The target is the ribonuclease VapC from Actinomycetes.

Target sequence: MIVWDTGALVAAADADDQDHARCVELMRRTPRPLLVPYPVLTEVCYLLEREHGTRAEAAFLRSISLGQISLIPLAAADIDRMVELVEKYADFPLGAVDASVFAIAERLGADAIATLDRRHFSVVRPRTPHSFALLP

Starting nanobody binder, numbered sequentially along the chain: EVQLVESGGGVVQPGRSLRLSCAASGFTFSDNTMSWVRQAPGKGLEWIGDIYSDGSTNYNPSLKSLVTISRDDSTNTLYLQMNSLRAEDTAIYYCAKQDPRLAFYYDLWGKGTLVTVSS

Co-folded model of the target and the binder:
Amino acid sequence: MIVWDTGALVAAADADDQDHARCVELMRRTPRPLLVPYPVLTEVCYLLEREHGTRAEAAFLRSISLGQISLIPLAAADIDRMVELVEKYADFPLGAVDASVFAIAERLGADAIATLDRRHFSVVRPRTPHSFALLP
Amino acid sequence: EVQLVESGGGVVQPGRSLRLSCAASGFTFSDNTMSWVRQAPGKGLEWIGDIYSDGSTNYNPSLKSLVTISRDDSTNTLYLQMNSLRAEDTAIYYCAKQDPRLAFYYDLWGKGTLVTVSS
């Protein structure tokens, strides 16, 4: 089970991104639907519209309505966990979107997080018994 | 001319099987990811699955047990095999080509072929 972060999705969507090939290959071998936290949705849409226009943003939104992506809502426990994470890692800082990815990955028992931001995700300690690989 | 043309639709009884074809022209079919998408009456579009250039597939999990996507690169043809058809499988079935530069975006669509599952 893989939970997807913003950077990996944006890189997969953009052929000119230096990490495009790695993220597309990961996406191709990942069983559908892709698991995307709700906070990641808004960040992906912002970046895709800014960099590639409305067509790219709309294509991403359509992938959800087509059933290729499943949006994972925040539970109350996730919010409590995000508070802990953003307070503990205030000096980064760890942003709320990154914290939501961690919280959801922990709650779902994910095996991996799909991310290009190894700086944040390699430093944050998951709760026992959870352990994540960082992909690609 | 760049185009995708679906065929093989029609009226079929519940419980039967049907194979749809999609003929591709005007682009290098073997290099491209191809998809099947359907639209039931009064509903939105529903993704059925993808087939990549190496022949590997990803499916909508709600349909995975009912469908098989295959490709024949020698004839530039995409196939959809559907089994154990039900009335809810009545839809227009489209083949689509994925944009090579923009993931999730389909840059070419066929006009669709209607499948009606009816006794």
């Amino acid at each position: 089970m893989i939970v997807w972060d913003t950077g990996a999705l944006v890189a997969a969507a953009d052929a000119d991104d230096q990490d495009h090939a790695r993220c597309v290959e990961l996406m191709r071998r990942t069983p559908r639907p892709l698991l995307v936290p709700y906070p990641v949705l808004t960040e992906v849409c912002y970046l895709l519209e800014r960099e590639h226009g409305t067509r790219a943003e709309a294509a991403f939104l359509r992938s959800i309505s087509l059933g290729q992506i499943s949006l994972i809502p925040l539970a109350a426990a996730d919010i409590d966990r995000m508070v802990e994470l953003v307070e503990k890692y205030a000096d980064f800082p760890l942003g709320a979107v990154d914290a939501s990815v961690f919280a959801i990955a922990e709650r779902l028992g994910a095996d991996a997080i799909a991310t290009l931001d190894r700086r944040h995700f390699s430093v944050v300690r998951p709760r026992t018994p959870h352990s994540f690989a960082l992909l690609p | 001319e760049v185009q995708l043309v679906e065929s093989g639709g029609g009226v079929v009884q519940p419980g039967r099987s049907l194979r749809l074809s999609c003929a591709a022209s005007g682009f290098t079919f073997s290099d491209n990811t191809m998809s099947w998408v359907r639209q039931a009456p009064g509903k939105g579009l529903e993704w059925i699955g993808d087939i990549y250039s190496d022949g590997s597939t990803n499916y909508n999990p709600s349909l995975k047990s009912l469908v098989t996507i295959s490709r024949d690169d020698s004839t530039n043809t995409l196939y959809l095999q559907m089994n154990s058809l039900r009335a809810e499988d009545t839809a227009i079935y489209y083949c689509a080509k994925q944009d090579p530069r923009l993931a999730f975006y389909y840059d070419l669509w066929g006009k669709g072929t209607l499948v009606t599952v009816s006794s």

All structures and binding effects here are computed rather than measured, so they may be mistaken.

Do the binder mutations N58→D and Y106→M compromise recognition of the target?

Result: Yes, predicted recognition is compromised, and the starting design remains the incumbent. In CDR2, N58 hydrogen-bonds to the backbone of target R28 and T30, whereas D58 only grazes target R32. In CDR3, M106 trades a hydrogen bond to target Q68 for packing on L66. New contacts elsewhere apparently do not compensate, and neither mutation can be blamed alone.

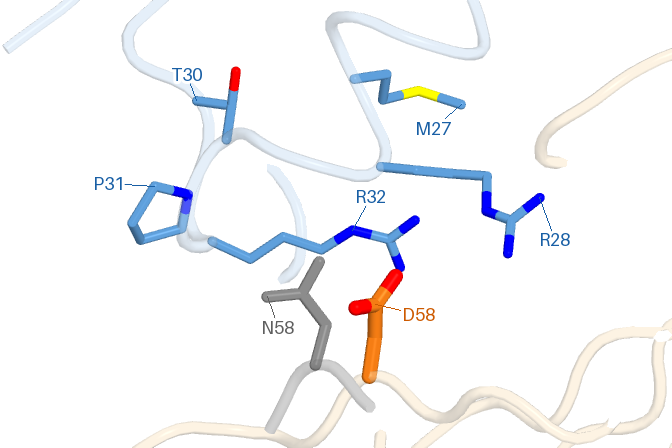
N58→D near target R28, T30 and R32, with the old side chain gray, the new one orange and target residues blue. These views use one predicted model apiece and draw its polar contacts as dashes; only those that persist from model to model count as bonds in the text.

Is the F104→S variant likely to gain or lose affinity for the target?

Result: It is predicted to lose affinity. F104 in CDR3 rests against target M27, L34, F60, S63 and I69, a mostly hydrophobic patch. Small, polar serine hardly reaches the target and probably leaves that patch unfilled.

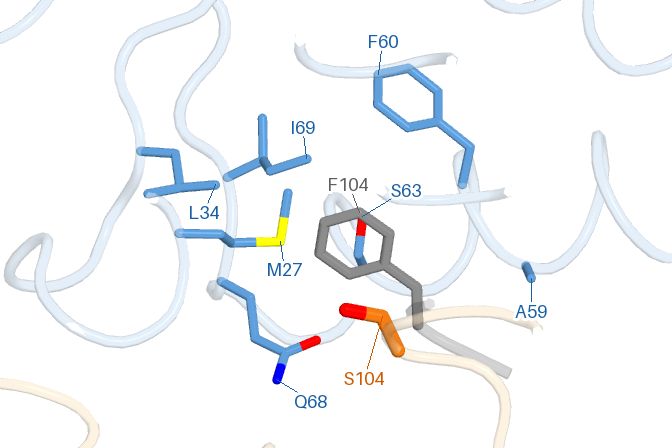
F104→S with target M27, L34, F60, S63 and I69.

Do D50→K and Y52→W make the binder–target association less stable?

Result: No, the modelled association becomes more stable, and both CDR2 mutations are carried forward. W52 gives up tyrosine's hydrogen bond to target R32 but packs against V24 as well as R28. Binder A103 gains a backbone hydrogen bond with target A13. The larger ring may help, though it is not tested alone. K50 brings a like charge near target R32, which does not explain the gain.

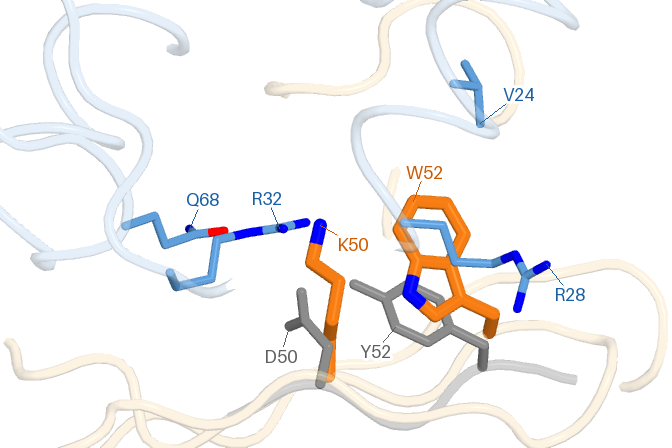
D50→K and Y52→W with target V24, R28, R32 and Q68.

What is your best estimate of whether K50→Y with D54→Q strengthens, weakens or preserves binding?

Result: The pair greatly weakens it, by this prediction. Y50 packs against and hydrogen-bonds to target Q68, but neutral Q54 loses the salt bridge from CDR2 to target R28. The missing charge pair, the added bulk at binder position 50, or both could be responsible.

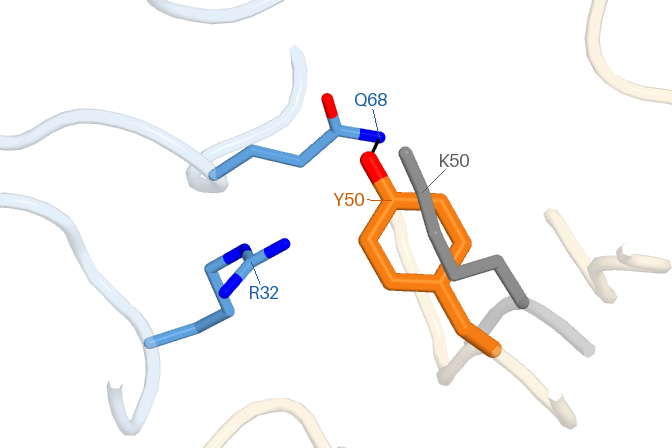
K50→Y with target R32 and Q68.

Would you say the N58→S variant is predicted to improve on the incumbent?

Result: No, it is a large predicted step backward. N58 hydrogen-bonds to target R32 and the R28 backbone, while serine only brushes R32. Binder W52 also loses touch with target V24. Serine appears too short to replace the amide.

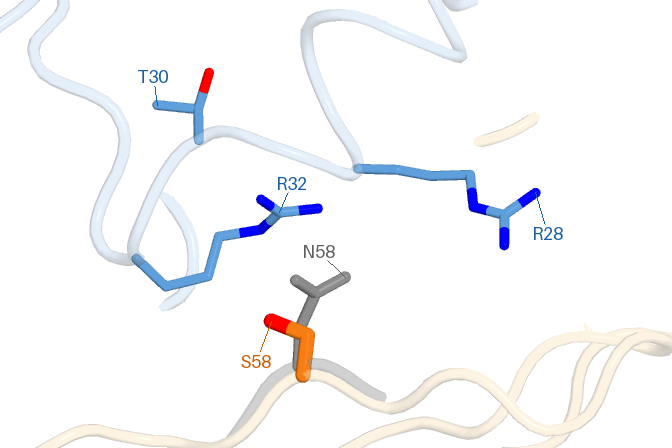
N58→S with target R28, T30 and R32.

Will W52→E and S56→T let the binder engage the target more strongly?

Result: No, far less strongly in the model. E52 loses the ring's packing on target V24 and R28, and T56 loses serine's hydrogen bond to R28. Binder D54 and N58 lose their bonds to that arginine too, suggesting that the whole CDR2 grip is disturbed.

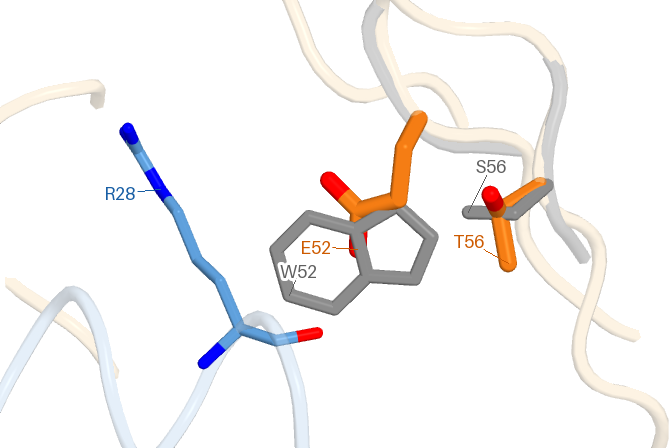
W52→E and S56→T near target R28, with the old binder laid onto the new pose.

Do L102→Q, A103→Y and F104→Q compromise recognition of the target?

Result: Yes, computed recognition suffers. In CDR3, Q102 loses contact with target H52, and Q104 with target A13, M27 and I69. Y103 reaches target M27 and R32 but lacks the backbone bond to A13. Lost hydrophobic packing plausibly outweighs the additions, though this variant cannot separate the mutations.

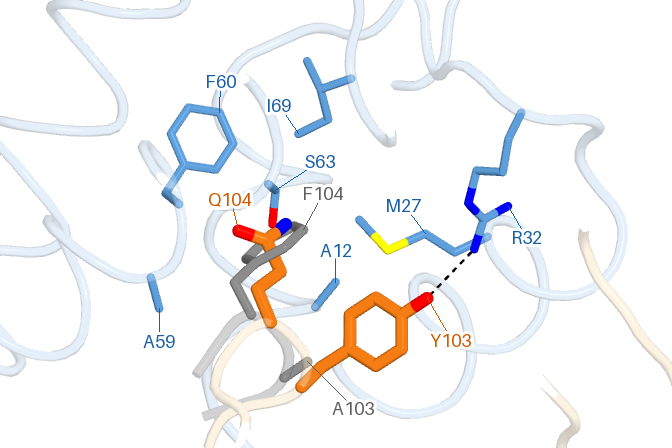
A103→Y and F104→Q with target M27, R32, A59, F60 and I69.

Is the R101→K variant likely to gain or lose affinity?

Result: Likely neither; predicted affinity holds, and the incumbent keeps R101. At this CDR3 position, lysine preserves both the backbone hydrogen bond with target A15 and the salt bridge with D16, so either positive side chain seems to serve.

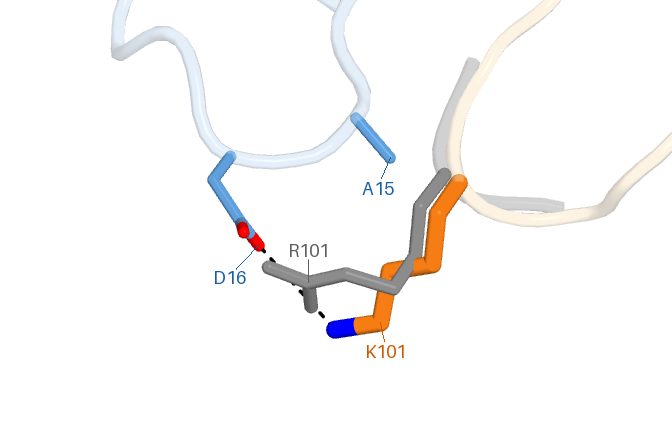
R101→K with target A15 and D16.

Does N58→D combined with R101→K make the association less stable?

Result: Yes, the predicted association is much less stable. D58 forms a salt bridge with target R32 but loses the bond to the R28 backbone. Here K101 misses target D16, and binder W52 loses target V24. Since R101→K alone is neutral, N58→D is the likelier cause, perhaps because aspartate cannot donate a hydrogen bond to a backbone carbonyl.

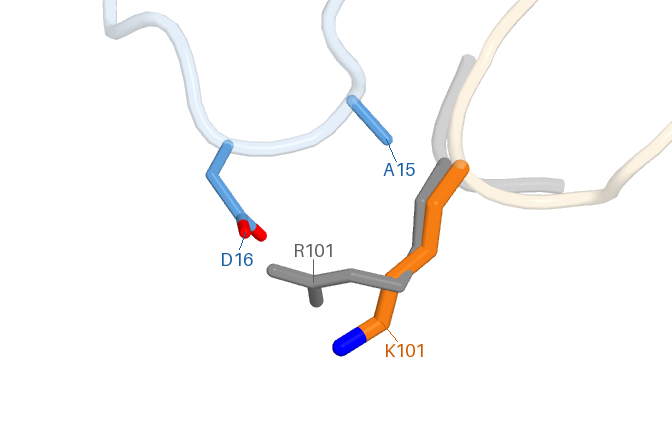
R101→K in the double variant, with target A15 and D16.

Could you estimate whether R101→Q with Y106→Q strengthens, weakens or preserves binding?

Result: Binding weakens, by this computed estimate. Q101 keeps the backbone bond with target A15 but has no charge to pair with D16. Q106 loses the hydrogen bond to target Q68. Either loss could contribute.

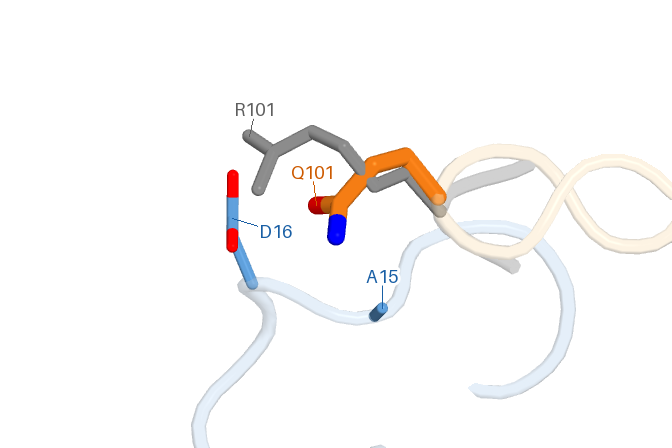
R101→Q with target A15 and D16.

Is the variant with S56→Y, R101→K and Y106→M predicted to be an improvement on the incumbent?

Result: Yes, it is a predicted improvement and becomes the incumbent. Y56 replaces a hydrogen bond to target R28 with packing, K101 keeps the bridge to target D16, and M106 only skims target L66 and Q68. Aromatic rings lie well against arginine, making Y56 a plausible but unproven source of the gain.

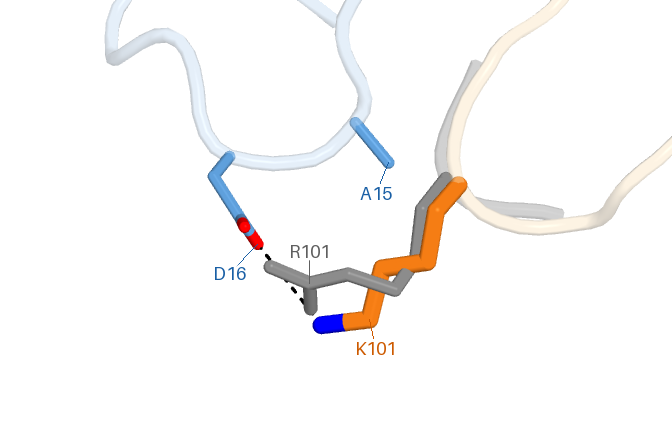
R101→K in the triple variant, with target A15 and D16.

Will A103→Y let the binder engage the target more strongly?

Result: Yes, it is expected to bind more strongly, and the mutation is kept. Y103 retains the backbone bond and packing with target A13, adds packing on V24 and M27, and hydrogen-bonds to R32. Its ring seems to suit the nonpolar surface, and its hydroxyl the arginine. The earlier setback involving Y103 therefore probably reflects the accompanying glutamines, although the rest of the binder has also changed.

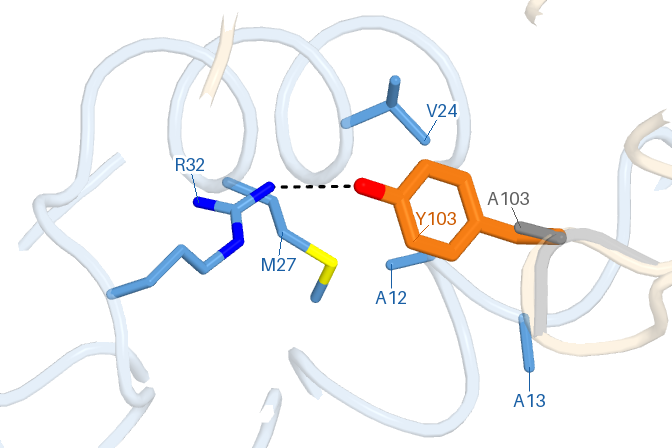
A103→Y with target A13, V24, M27 and R32.

Does F104→H compromise recognition of the target?

Result: Yes, predicted recognition is severely compromised. Histidine keeps most of phenylalanine's packing and hydrogen-bonds to target S63, but it loses I69, and binder Y103 loses target V24. As with serine and glutamine, polarity appears ill suited to this hydrophobic patch.

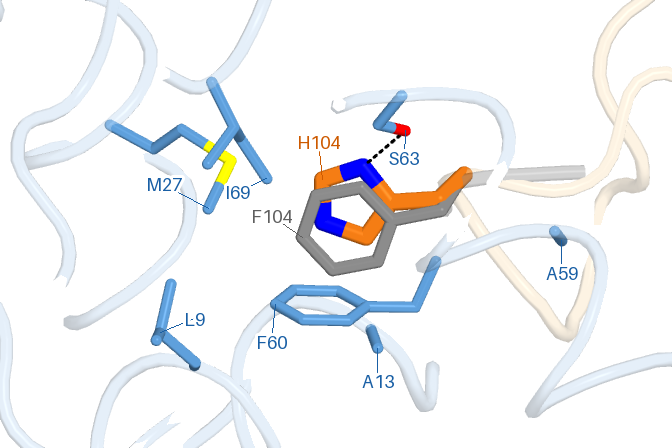
F104→H with target A13, M27, F60, S63 and I69.

Is the variant with Y56→W, K101→P and Y103→R likely to gain or lose affinity?

Result: It is predicted to lose a great deal. Proline, lacking both a charge and a backbone NH, forfeits the bonds to target A15 and D16. R103 touches target A12 and V24 but loses A13, M27 and R32. W56 still lies against target R28 and bonds to its backbone, so the CDR3 mutations are the likelier causes.

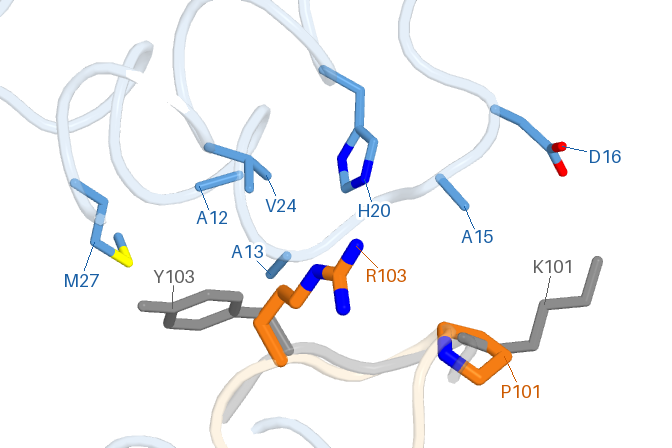
K101→P and Y103→R with target A12, A13, A15, D16, V24 and M27.

Do K50→W and W52→H make the association less stable?

Result: Yes, the computed association becomes far less stable. W50 packs against target R32, removing the like-charge pairing, but binder N58 loses its hydrogen bond to that arginine. The binder's smaller H52 keeps target R28 and loses V24. Crowding by W50 and reduced coverage by histidine are both possible explanations.

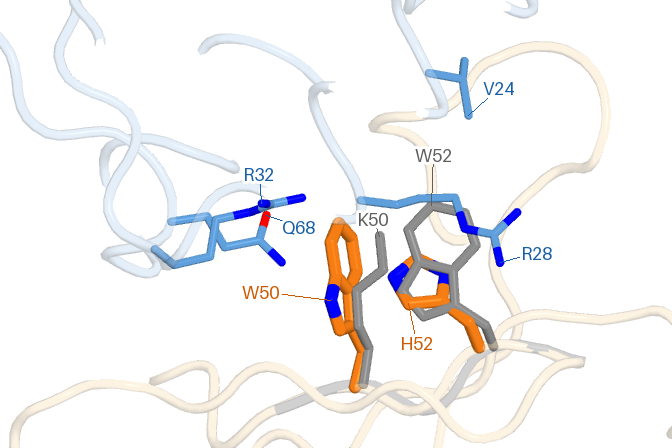
K50→W and W52→H with target V24, R28, R32 and Q68.

By your best estimate, does N58→R with Y59→R strengthen, weaken or preserve binding?

Result: It weakens predicted binding, and the incumbent stands. R58 bonds to the backbone of target R28 and R29 but places positive charge beside R32, while binder R59 makes no lasting contact. Binder W52 loses target V24 and binder F104 loses target I69, suggesting a poorer fit beyond the mutated site.

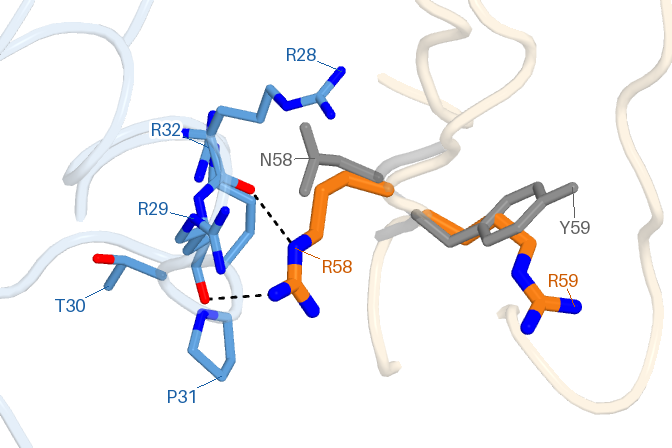
N58→R and Y59→R with target R28, R29 and R32.

The best design overall carries D50→K, Y52→W, S56→Y, R101→K, A103→Y and Y106→M, and is predicted to bind far better than the start, with a confidently modelled interface.

Final sequence: EVQLVESGGGVVQPGRSLRLSCAASGFTFSDNTMSWVRQAPGKGLEWIGKIWSDGYTNYNPSLKSLVTISRDDSTNTLYLQMNSLRAEDTAIYYCAKQDPKLYFYMDLWGKGTLVTVSS

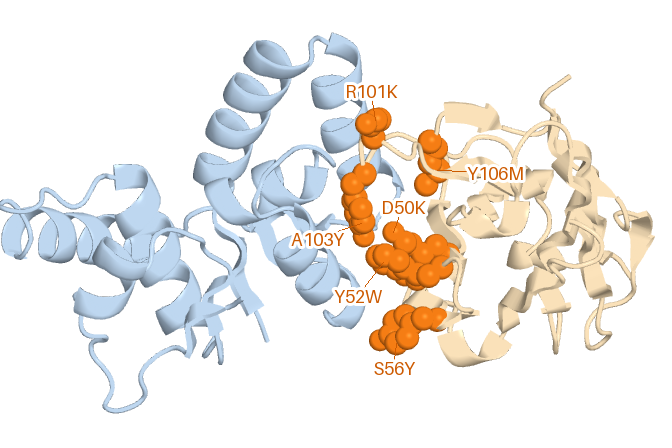
The final complex, with the target pale blue, the binder pale orange and side chains that differ from the start as orange spheres.

Against this target, the predictions favor a CDR2 that surrounds target R28, with aromatic W52 and Y56 for packing, acidic D54 for a salt bridge, and the N58 amide to link the R28 backbone and target R32. In CDR3, they favor lysine or arginine at 101 facing target D16, tyrosine at 103 spanning target A13, V24, M27 and R32, and phenylalanine at 104 on the hydrophobic patch around target F60 and I69.

Binder L102 and Y105 add packing near target A56 and A59, and framework L45 and W47 cover target L66, though none is varied alone. Binder K50 and M106 arrive with other mutations, so their own value is uncertain.

The predictions argue against polar residues at binder position 104 and against serine, aspartate or arginine at 58. On the evidence of combined mutations, they also disfavor uncharged residues at 101, smaller polar ones at 52 and aromatics at 50. They favor adding contacts while keeping existing ones, since a new hydrogen bond or salt bridge often fails to make up for disturbed packing.